# Mutating a nanobody against a DNA polymerase beta domain-containing protein

The target is a DNA polymerase beta domain-containing protein from Cyanophyceae.

Target sequence: MDLSSDILITRLREHAPIWSERFGVRSLRMFGSWARGTATPGSDVDLLVEFEGPATARRFYGLQLFLEDLLQQPIDLVTERALREELRSSVEADAITL

Starting nanobody, numbered sequentially along the chain: QVQLVESGGGLVRPGGSLRLSCAASGSILEIYRVGWYRQAPGKQRELVARISPGGITYYADSVKGRFTISRDNAKNAVYLQMNSLKPEDTAVYYCNARPSKYAAEDYWGQGTQVTVSS

This is the structural model for those sequences.
Amino acid sequence: MDLSSDILITRLREHAPIWSERFGVRSLRMFGSWARGTATPGSDVDLLVEFEGPATARRFYGLQLFLEDLLQQPIDLVTERALREELRSSVEADAITL
Amino acid sequence: QVQLVESGGGLVRPGGSLRLSCAASGSILEIYRVGWYRQAPGKQRELVARISPGGITYYADSVKGRFTISRDNAKNAVYLQMNSLKPEDTAVYYCNARPSKYAAEDYWGQGTQVTVSS
């Protein structure tokens, strides 16, 4: 079974009640090669997250591990605050809201 | 602040084995993506192996089947087992930990020398 962007998005959206409530996620967006449709099998799933409060270690890495288990893909998770400013425009241009 | 310390480098004959260790202050290695890079004199630093927080691994083609990256969360350590070493593997090996390739911060160790020679 081939993994596709649509499958990833569907799985993420289906589990949104879980990852949003358990980890306090205000918004989660997918960007990068999977969002553009250019990913290869080993590509990271690039995700931009905003939390309902402080990005504590428990929230951030709990979410990271949950999503890696859910998707069986490596996850590159970055918070809005940690994102390098020079990359913001390109990340926003790709972003798909989950 | 995070500090990474590599160990396990040394001199070994072709065909030999070494096990590199990467230890961190605090428990961040279980929750960061961790990679081993290497740099030979006059060459660019190159990714050798990487392990995600969830245990998903990647290997450069030049080392597949010979090197194994692993994580031991009880010891807060990441290892690179290097078997069937070749002279081409001679380099300084660096451990890297980063939360994201899109964030400004990442952490590097000081490096450990691996020399494969007769």
């Amino acid at each position: 079974m081939d993994l596709s962007s649509d499958i990833l998005i569907t799985r993420l959206r289906e589990h949104a009640p879980i990852w949003s409530e358990r980890f306090g996620v205000r918004s989660l967006r997918m960007f990068g090669s999977w969002a553009r449709g250019t990913a290869t099998p080993g590509s990271d799933v690039d995700l931009l997250v905003e939390f309902e409060g402080p990005a504590t270690a428990r929230r951030f890495y709990g979410l990271q591990l949950f999503l890696e288990d859910l998707l069986q893909q490596p996850i590159d998770l970055v918070t809005e605050r940690a994102l390098r400013e020079e990359l913001r425009s390109s990340v926003e241009a790709d972003a798909i809201t989950l | 602040q995070v500090q990474l310390v590599e160990s396990g480098g040394g001199l070994v004959r072709p065909g030999g084995s070494l096990r590199l260790s990467c230890a961190a202050s605090g428990s961040i290695l279980e929750i960061y993506r961790v990679g081993w890079y290497r740099q030979a004199p006059g060459k660019q630093r190159e990714l050798v192996a990487r392990i995600s927080p969830g245990g998903i691994t990647y290997y450069a083609d030049s080392v597949k089947g010979r090197f194994t990256i692993s994580r031991d969360n009880a010891k807060n350590a990441v290892y690179l087992q290097m078997n069937s070493l070749k002279p081409e593997d001679t380099a300084v090996y660096y451990c890297n930990a980063r939360p994201s390739k899109y964030a400004a911060e990442d952490y590097w160790g000081q490096g450990t020398q691996v020399t494969v020679s007769s």

All structures and binding changes described here are computed predictions, not experimental observations.

## Leucine in place of Tyr102

Problem: What does leucine in place of Tyr102 do in the nanobody's CDR3?

Solution: The predicted effect is negative. Tyrosine rests against the target's Phe31, Asp46, Asp76, Val78 and Leu87 and hydrogen-bonds to Asp46, while the variant has no reliable binding pose. This partly greasy, partly acidic site probably suits a ring tipped with a hydroxyl.

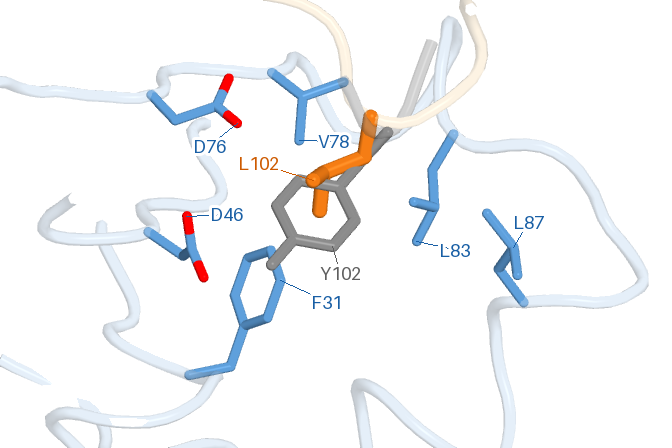
Leucine (orange) in place of Tyr102 (gray), with target residues in blue, including Phe31, Asp46 and Val78. Each close-up shows one of several predicted models, with close polar atoms joined by dashes; the discussion ignores those that don't recur across predictions.

## Isoleucine in place of Arg33

Problem: How does isoleucine in place of Arg33 fare in CDR1?

Solution: It is predicted to destabilize the starting complex. Arginine forms salt bridges with the target's Asp44 and Asp76. A short hydrocarbon cannot pair with these acids, which may be why the variant cannot be placed with confidence.

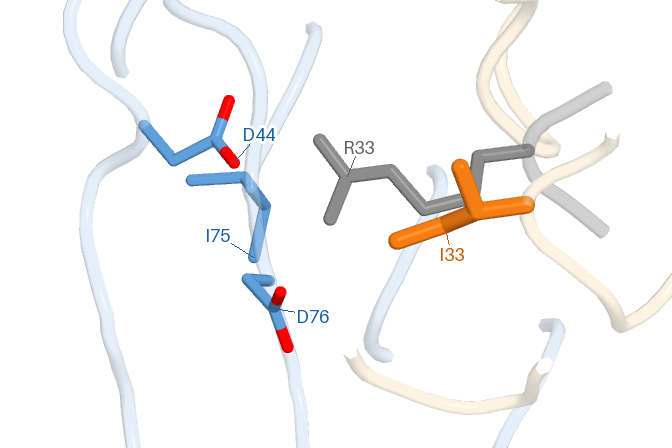
Isoleucine in place of Arg33, with target Asp44, Ile75 and Asp76.

## Leucine in place of Pro99

Problem: What happens with leucine in place of Pro99 in CDR3?

Solution: The predicted effect is strongly positive, making this the best design so far. Both residues only graze the target's Asp76 and Leu77, so direct contacts do not explain the gain. Elsewhere, the binder's Arg98 no longer sits near the like-charged target Arg84, although the binder's Lys101 loses its salt bridge to target Asp46. Removing proline's rigid ring may let the loop settle with less repulsion.

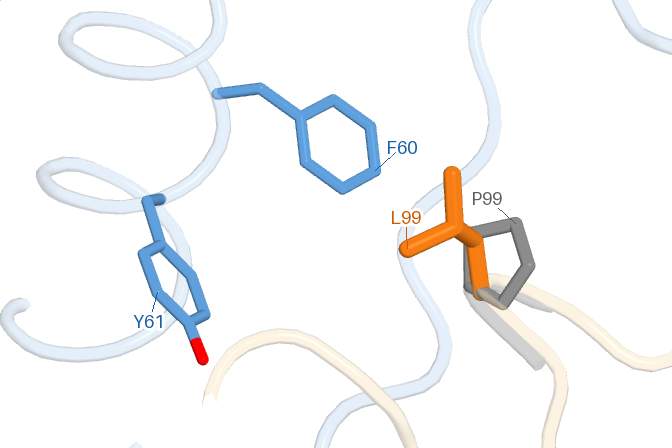
Leucine in place of Pro99, with target Phe60 and Tyr61.

## Glutamate in place of Arg50

Problem: With Leu99 carried forward, what does glutamate in place of Arg50 do in CDR2?

Solution: This mutation is predicted to destabilize the complex. Arginine's salt bridge with target Asp44 disappears, and glutamate finds no lasting contact. A negative charge is likely a poor match for that aspartate.

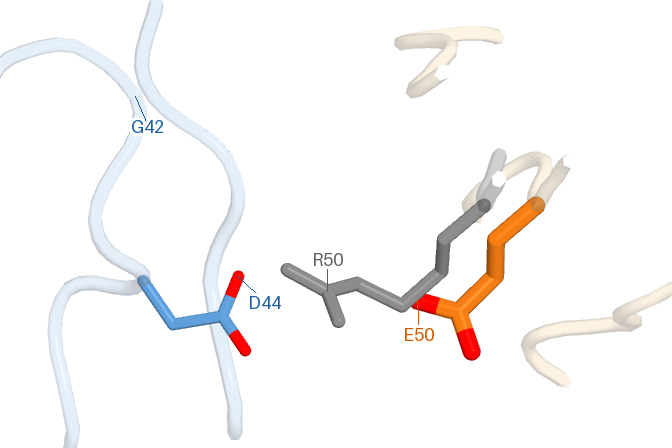
Glutamate in place of Arg50, with target Gly42 and Asp44.

## Serine in place of Arg50

Problem: What about a small, neutral serine in place of Arg50?

Solution: Against the best design so far, the predicted effect is negative. Serine keeps no hold on target Asp44, and the binder's Arg33 also loses its salt bridge to target Asp76. Simply removing the positive side chain seems costly, even without reversing the charge.

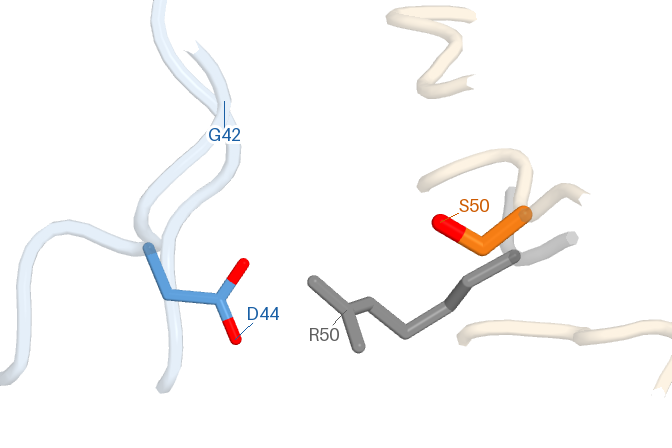
Serine in place of Arg50, with target Gly42 and Asp44.

## Threonine in place of Gly55

Problem: How does CDR2 respond to threonine in place of Gly55?

Solution: Severe destabilization is predicted. Glycine only brushes target Glu68, yet the variant has no dependable pose. The contacts offer little explanation, but the loop may need a backbone shape that glycine adopts easily.

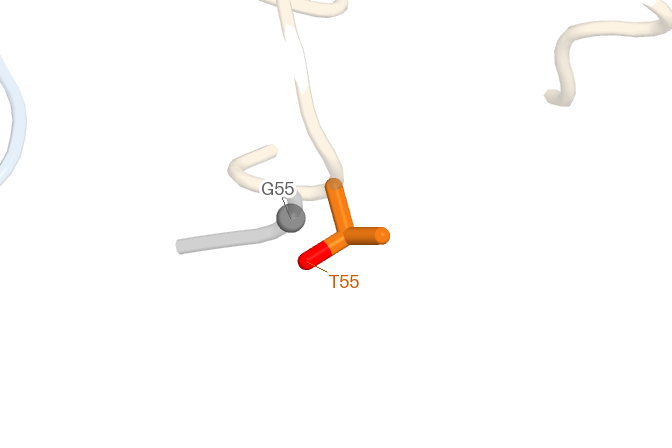
Threonine in place of Gly55, with no target residue close enough to draw.

## Glycine in place of Ser100

Problem: What follows from glycine in place of Ser100 in CDR3?

Solution: The predicted effect is strongly negative. Serine hydrogen-bonds to target Asp76 and lies against target Val78. Glycine has no side chain for either role, and the nanobody's placement becomes uncertain.

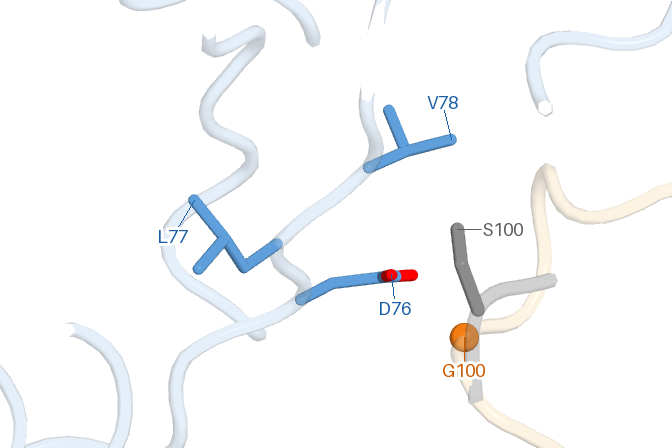
Glycine in place of Ser100, with target Asp76, Leu77 and Val78.

## Tyrosine in place of Arg33

Problem: What does tyrosine in place of Arg33 bring to CDR1?

Solution: It is predicted to destabilize the complex greatly. Arginine pairs with the target's Asp44 and Asp76, whereas tyrosine yields no convincing pose. Together with the isoleucine variant, this suggests that neither bulk nor a hydroxyl replaces a long, positive side chain.

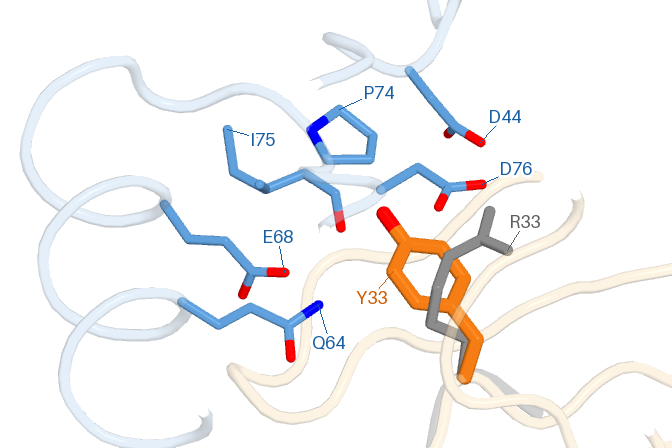
Tyrosine in place of Arg33, with target residues including Asp44, Ile75 and Asp76.

## Alanine in place of Gly54

Problem: How does alanine in place of Gly54 fare in CDR2?

Solution: A large negative effect is predicted. Glycine's backbone hydrogen-bonds to Glu68 on a target helix, and with a methyl added, no clear pose emerges. Crowding or backbone strain could be responsible.

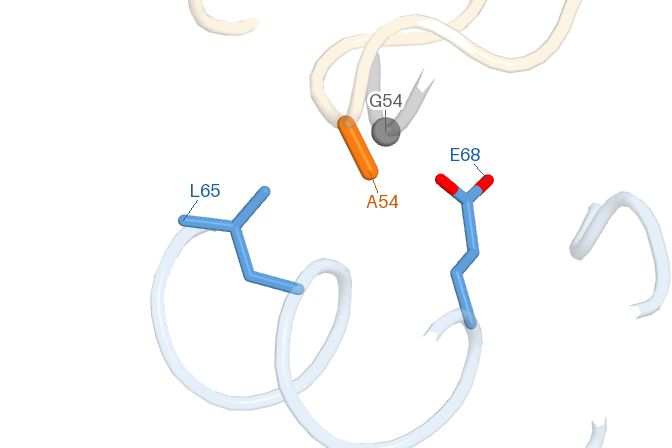
Alanine in place of Gly54, with target Leu65 and Glu68.

## Arginine in place of Lys101

Problem: What changes with arginine in place of Lys101 in CDR3?

Solution: The mutation is predicted to stabilize the complex, and the variant becomes the best design so far. Lysine forms a salt bridge with target Asp44. Arginine pairs instead with the target's Asp46 and Asp76, keeping the backbone hydrogen bonds to Asp76 and Arg84. Its broad guanidinium group probably spans neighboring acids better, and the gain comes even though the binder's Arg50 loses its bridge to Asp44.

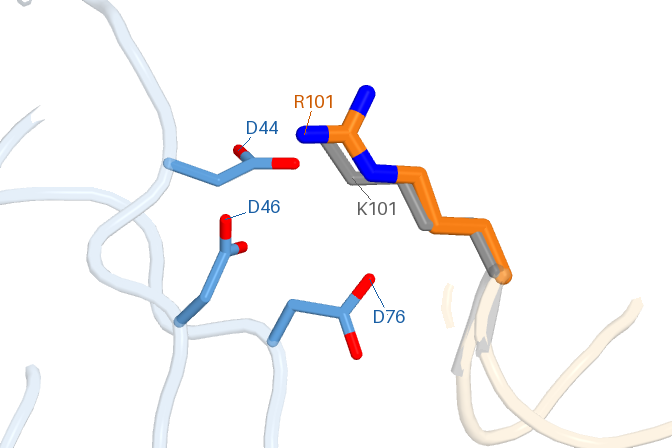
Arginine in place of Lys101, with target Asp44, Asp46 and Asp76.

## Glutamate in place of Ser100

Problem: With Leu99 and Arg101 carried forward, what does glutamate in place of Ser100 do?

Solution: The predicted effect is sharply negative. Serine's contacts with the target's Asp76 and Val78 give way to an uncertain pose. Glutamate would put a larger, negative group beside Asp76, plausibly adding repulsion to the loss of the hydroxyl.

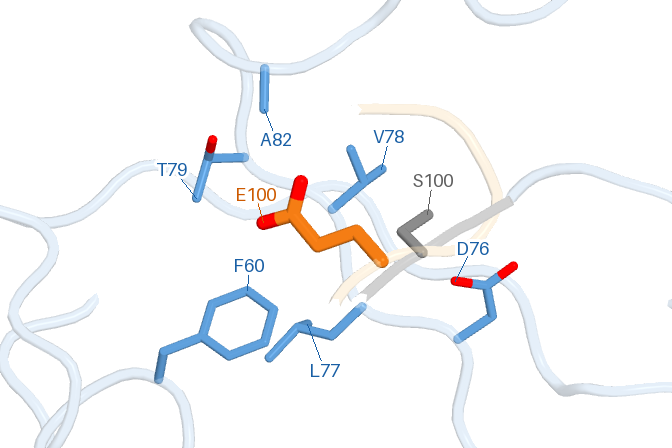
Glutamate in place of Ser100, with target residues including Phe60, Asp76 and Val78.

## Aspartate in place of Gly55

Problem: What is the effect of aspartate in place of Gly55 in CDR2?

Solution: The complex is predicted to be heavily destabilized. Glycine sits at the edge of contact with target Glu68, and the variant lacks a trustworthy pose. Repulsion might contribute, but neutral threonine also fares badly, so a need for glycine's flexibility fits both results better.

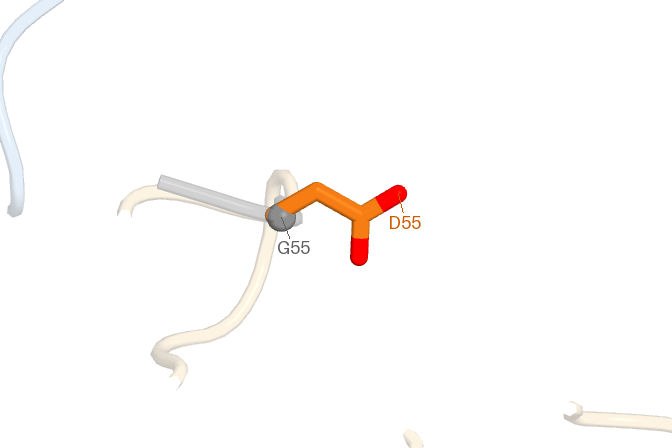
Aspartate in place of Gly55, overlaid on the earlier design's pose, with no target residue close enough to draw.

## Serine in place of Gly54

Problem: What happens in CDR2 with serine in place of Gly54?

Solution: The predicted effect is strongly negative. Serine keeps the backbone hydrogen bond to target Glu68, adds a side-chain one, and touches both Glu68 and target Leu65. Meanwhile, the binder's Arg33 loses its packing against target Asp76. These changes hardly account for so large a penalty. As with alanine, a side chain may strain the loop, whatever contacts it adds.

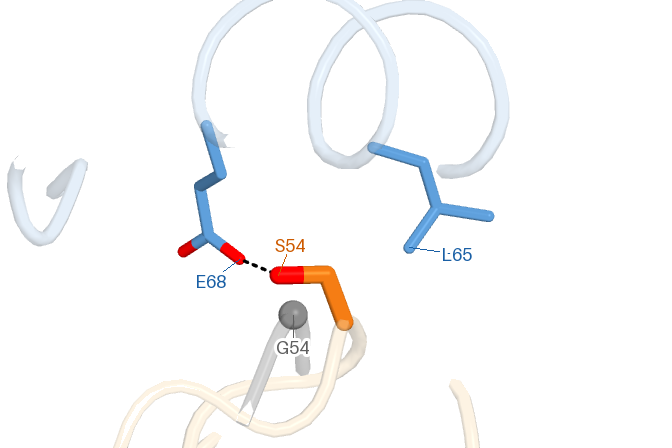
Serine in place of Gly54, with target Leu65 and Glu68.

## Leucine in place of Tyr102, beside Arg101

Problem: How does leucine in place of Tyr102 fare now that CDR3 carries Leu99 and Arg101?

Solution: It is predicted to destabilize the complex severely. Tyrosine still nestles against the target's Phe31, Val78 and Leu87, with a hydrogen bond to Asp46 and a backbone link to Arg84. Leucine again leaves the pose unresolved, suggesting that the altered loop still depends on tyrosine.

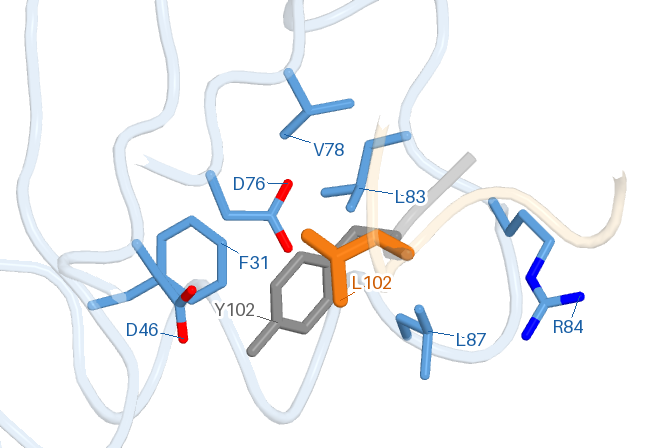
Leucine in place of Tyr102, with target residues including Phe31, Asp46 and Arg84.

## Threonine in place of Ser52

Problem: What does threonine in place of Ser52 do in CDR2?

Solution: The predicted effect is positive, giving a new best design so far. Threonine preserves serine's hydrogen bond to target Glu68 and adds packing against Glu68 and target Pro74. The binder's Arg50 and Arg101 also gain salt bridges to target Asp44. The extra methyl likely fills a small gap while the hydroxyl keeps its partner.

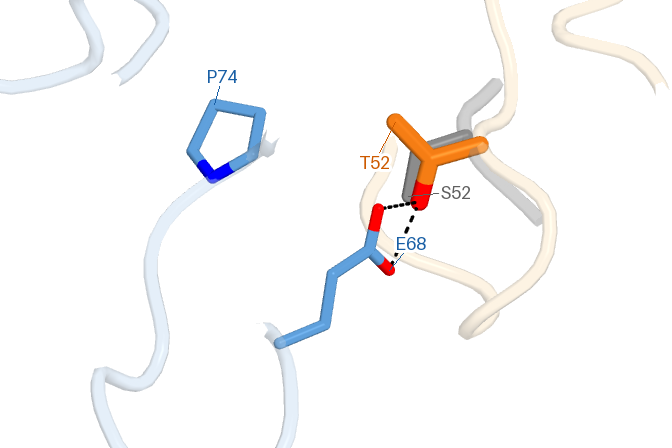
Threonine in place of Ser52, with target Glu68 and Pro74.

## Glycine in place of Ser100, alongside Thr52 and Arg101

Problem: With Thr52, Leu99 and Arg101 carried forward, what comes of glycine in place of Ser100?

Solution: Once more, strong destabilization is predicted. Without serine to engage the target's Asp76 and Val78, no reliable arrangement appears. The gains elsewhere apparently cannot make up for this small side chain.

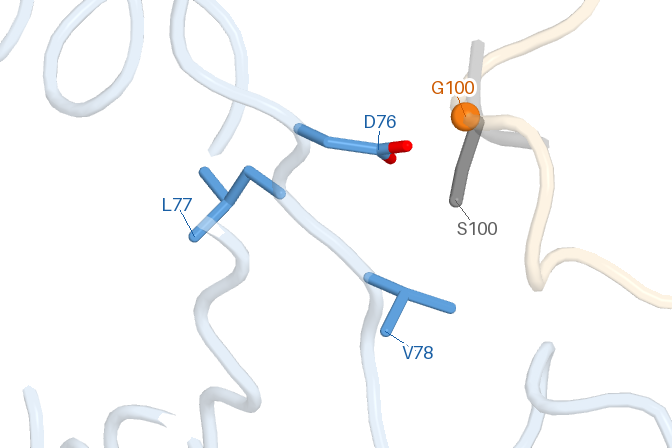
Glycine in place of Ser100, with target Asp76, Leu77 and Val78.

## Leucine in place of Arg50

Problem: How does hydrophobic leucine in place of Arg50 fare in CDR2?

Solution: Its predicted effect is large and negative. The salt bridge to target Asp44 goes, and leucine makes no persistent contact. The binder's Tyr58 now touches target Pro74, and its Arg98 approaches the like-charged target Arg84. At target Ala82, a backbone hydrogen bond with the binder's Ala104 replaces packing by Ala103. Every replacement tried for Arg50 removes the positive charge, the likeliest shared cause of their losses.

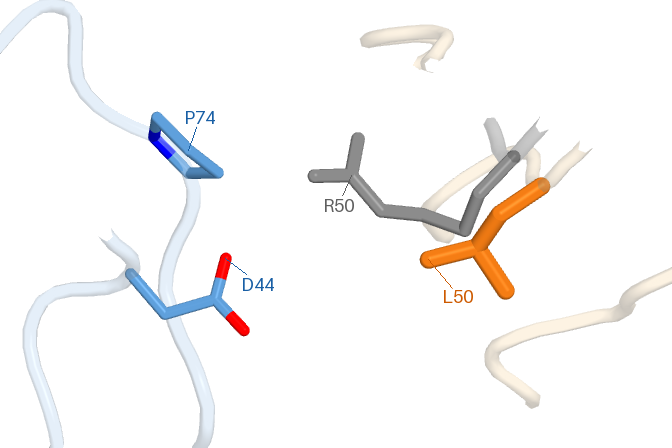
Leucine in place of Arg50, with target Asp44 and Pro74.

## Serine in place of Ile56

Problem: What results from serine in place of Ile56 in CDR2?

Solution: The mutation is predicted to destabilize the complex. Isoleucine covers the target's Glu68, Gln73 and Pro74, while serine reaches only Pro74. The binder's Thr52 also loses its packing, and its Glu30 loses a hydrogen bond to target Tyr61. Isoleucine's bulk may help seat the surrounding loops.

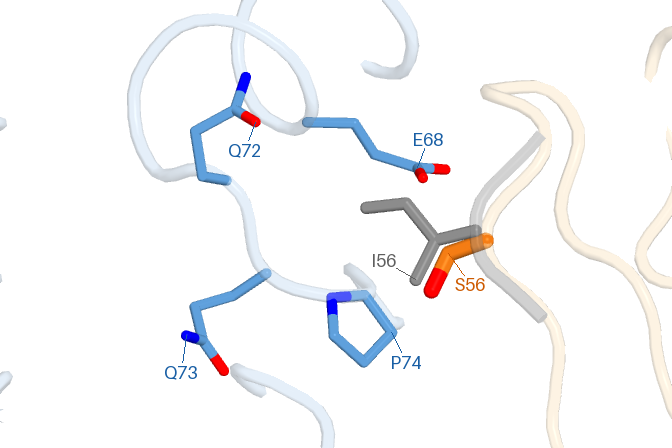
Serine in place of Ile56, with target Glu68, Gln72, Gln73 and Pro74.

## Leucine in place of Ala103

Problem: What does leucine in place of Ala103 do in CDR3?

Solution: The predicted effect is strongly negative. Alanine touches target Ala82, and leucine reaches target Val78 as well. The binder's Ile56 and Tyr102 gain contact with target Gln72 and Leu83, respectively. However, the binder's Leu99 comes away from target Phe60, its Ser100 leaves Val78, and its Arg101 loses the backbone hydrogen bond to target Arg84. The larger side chain seems to win its contact by displacing its neighbors.

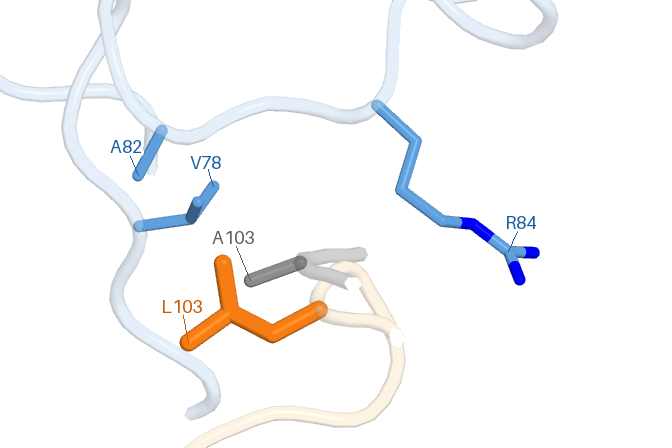
Leucine in place of Ala103, with target Val78, Ala82 and Arg84.

## Thr52, Leu99 and Arg101 together

The best design overall has threonine in place of Ser52, leucine in place of Pro99 and arginine in place of Lys101. Together they are predicted to stabilize the complex greatly relative to the start, and the interface is modelled with confidence.

Final sequence: QVQLVESGGGLVRPGGSLRLSCAASGSILEIYRVGWYRQAPGKQRELVARITPGGITYYADSVKGRFTISRDNAKNAVYLQMNSLKPEDTAVYYCNARLSRYAAEDYWGQGTQVTVSS

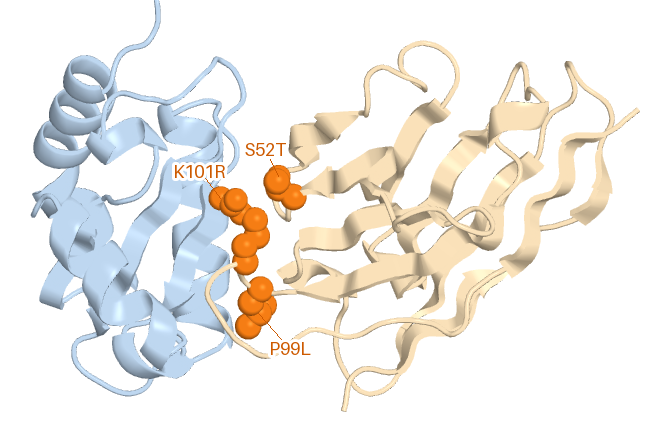
The whole final complex, with the target in pale blue, the nanobody in pale orange and the mutated side chains as orange spheres.

## What this target wants from a binder

The predictions favor positive charge facing the target's Asp44, Asp46 and Asp76, supplied by arginines at binder positions 33, 50 and 101. In CDR3, they also favor a small hydroxyl at 100 for target Asp76, and tyrosine at 102 to cover the target's Phe31, Val78 and Leu87 while bonding to Asp46. Leucine is preferred to proline at 99, where it meets target Phe60 in the final model, and compact alanine is preferred to leucine at 103.

Around the target's Glu68 and Pro74, the favored CDR2 has threonine at 52 for both hydrogen bonding and packing, glycines at 54 and 55, and a bulky, hydrophobic isoleucine at 56.

The predictions argue against removing the interface arginines, placing acids beside the target's aspartates, replacing Ser100 or Tyr102, shrinking Ile56, or giving either glycine a side chain. Extra contacts alone are a poor guide: serine at 54 and leucine at 103 each touch more of the target, yet both are predicted to destabilize the complex strongly.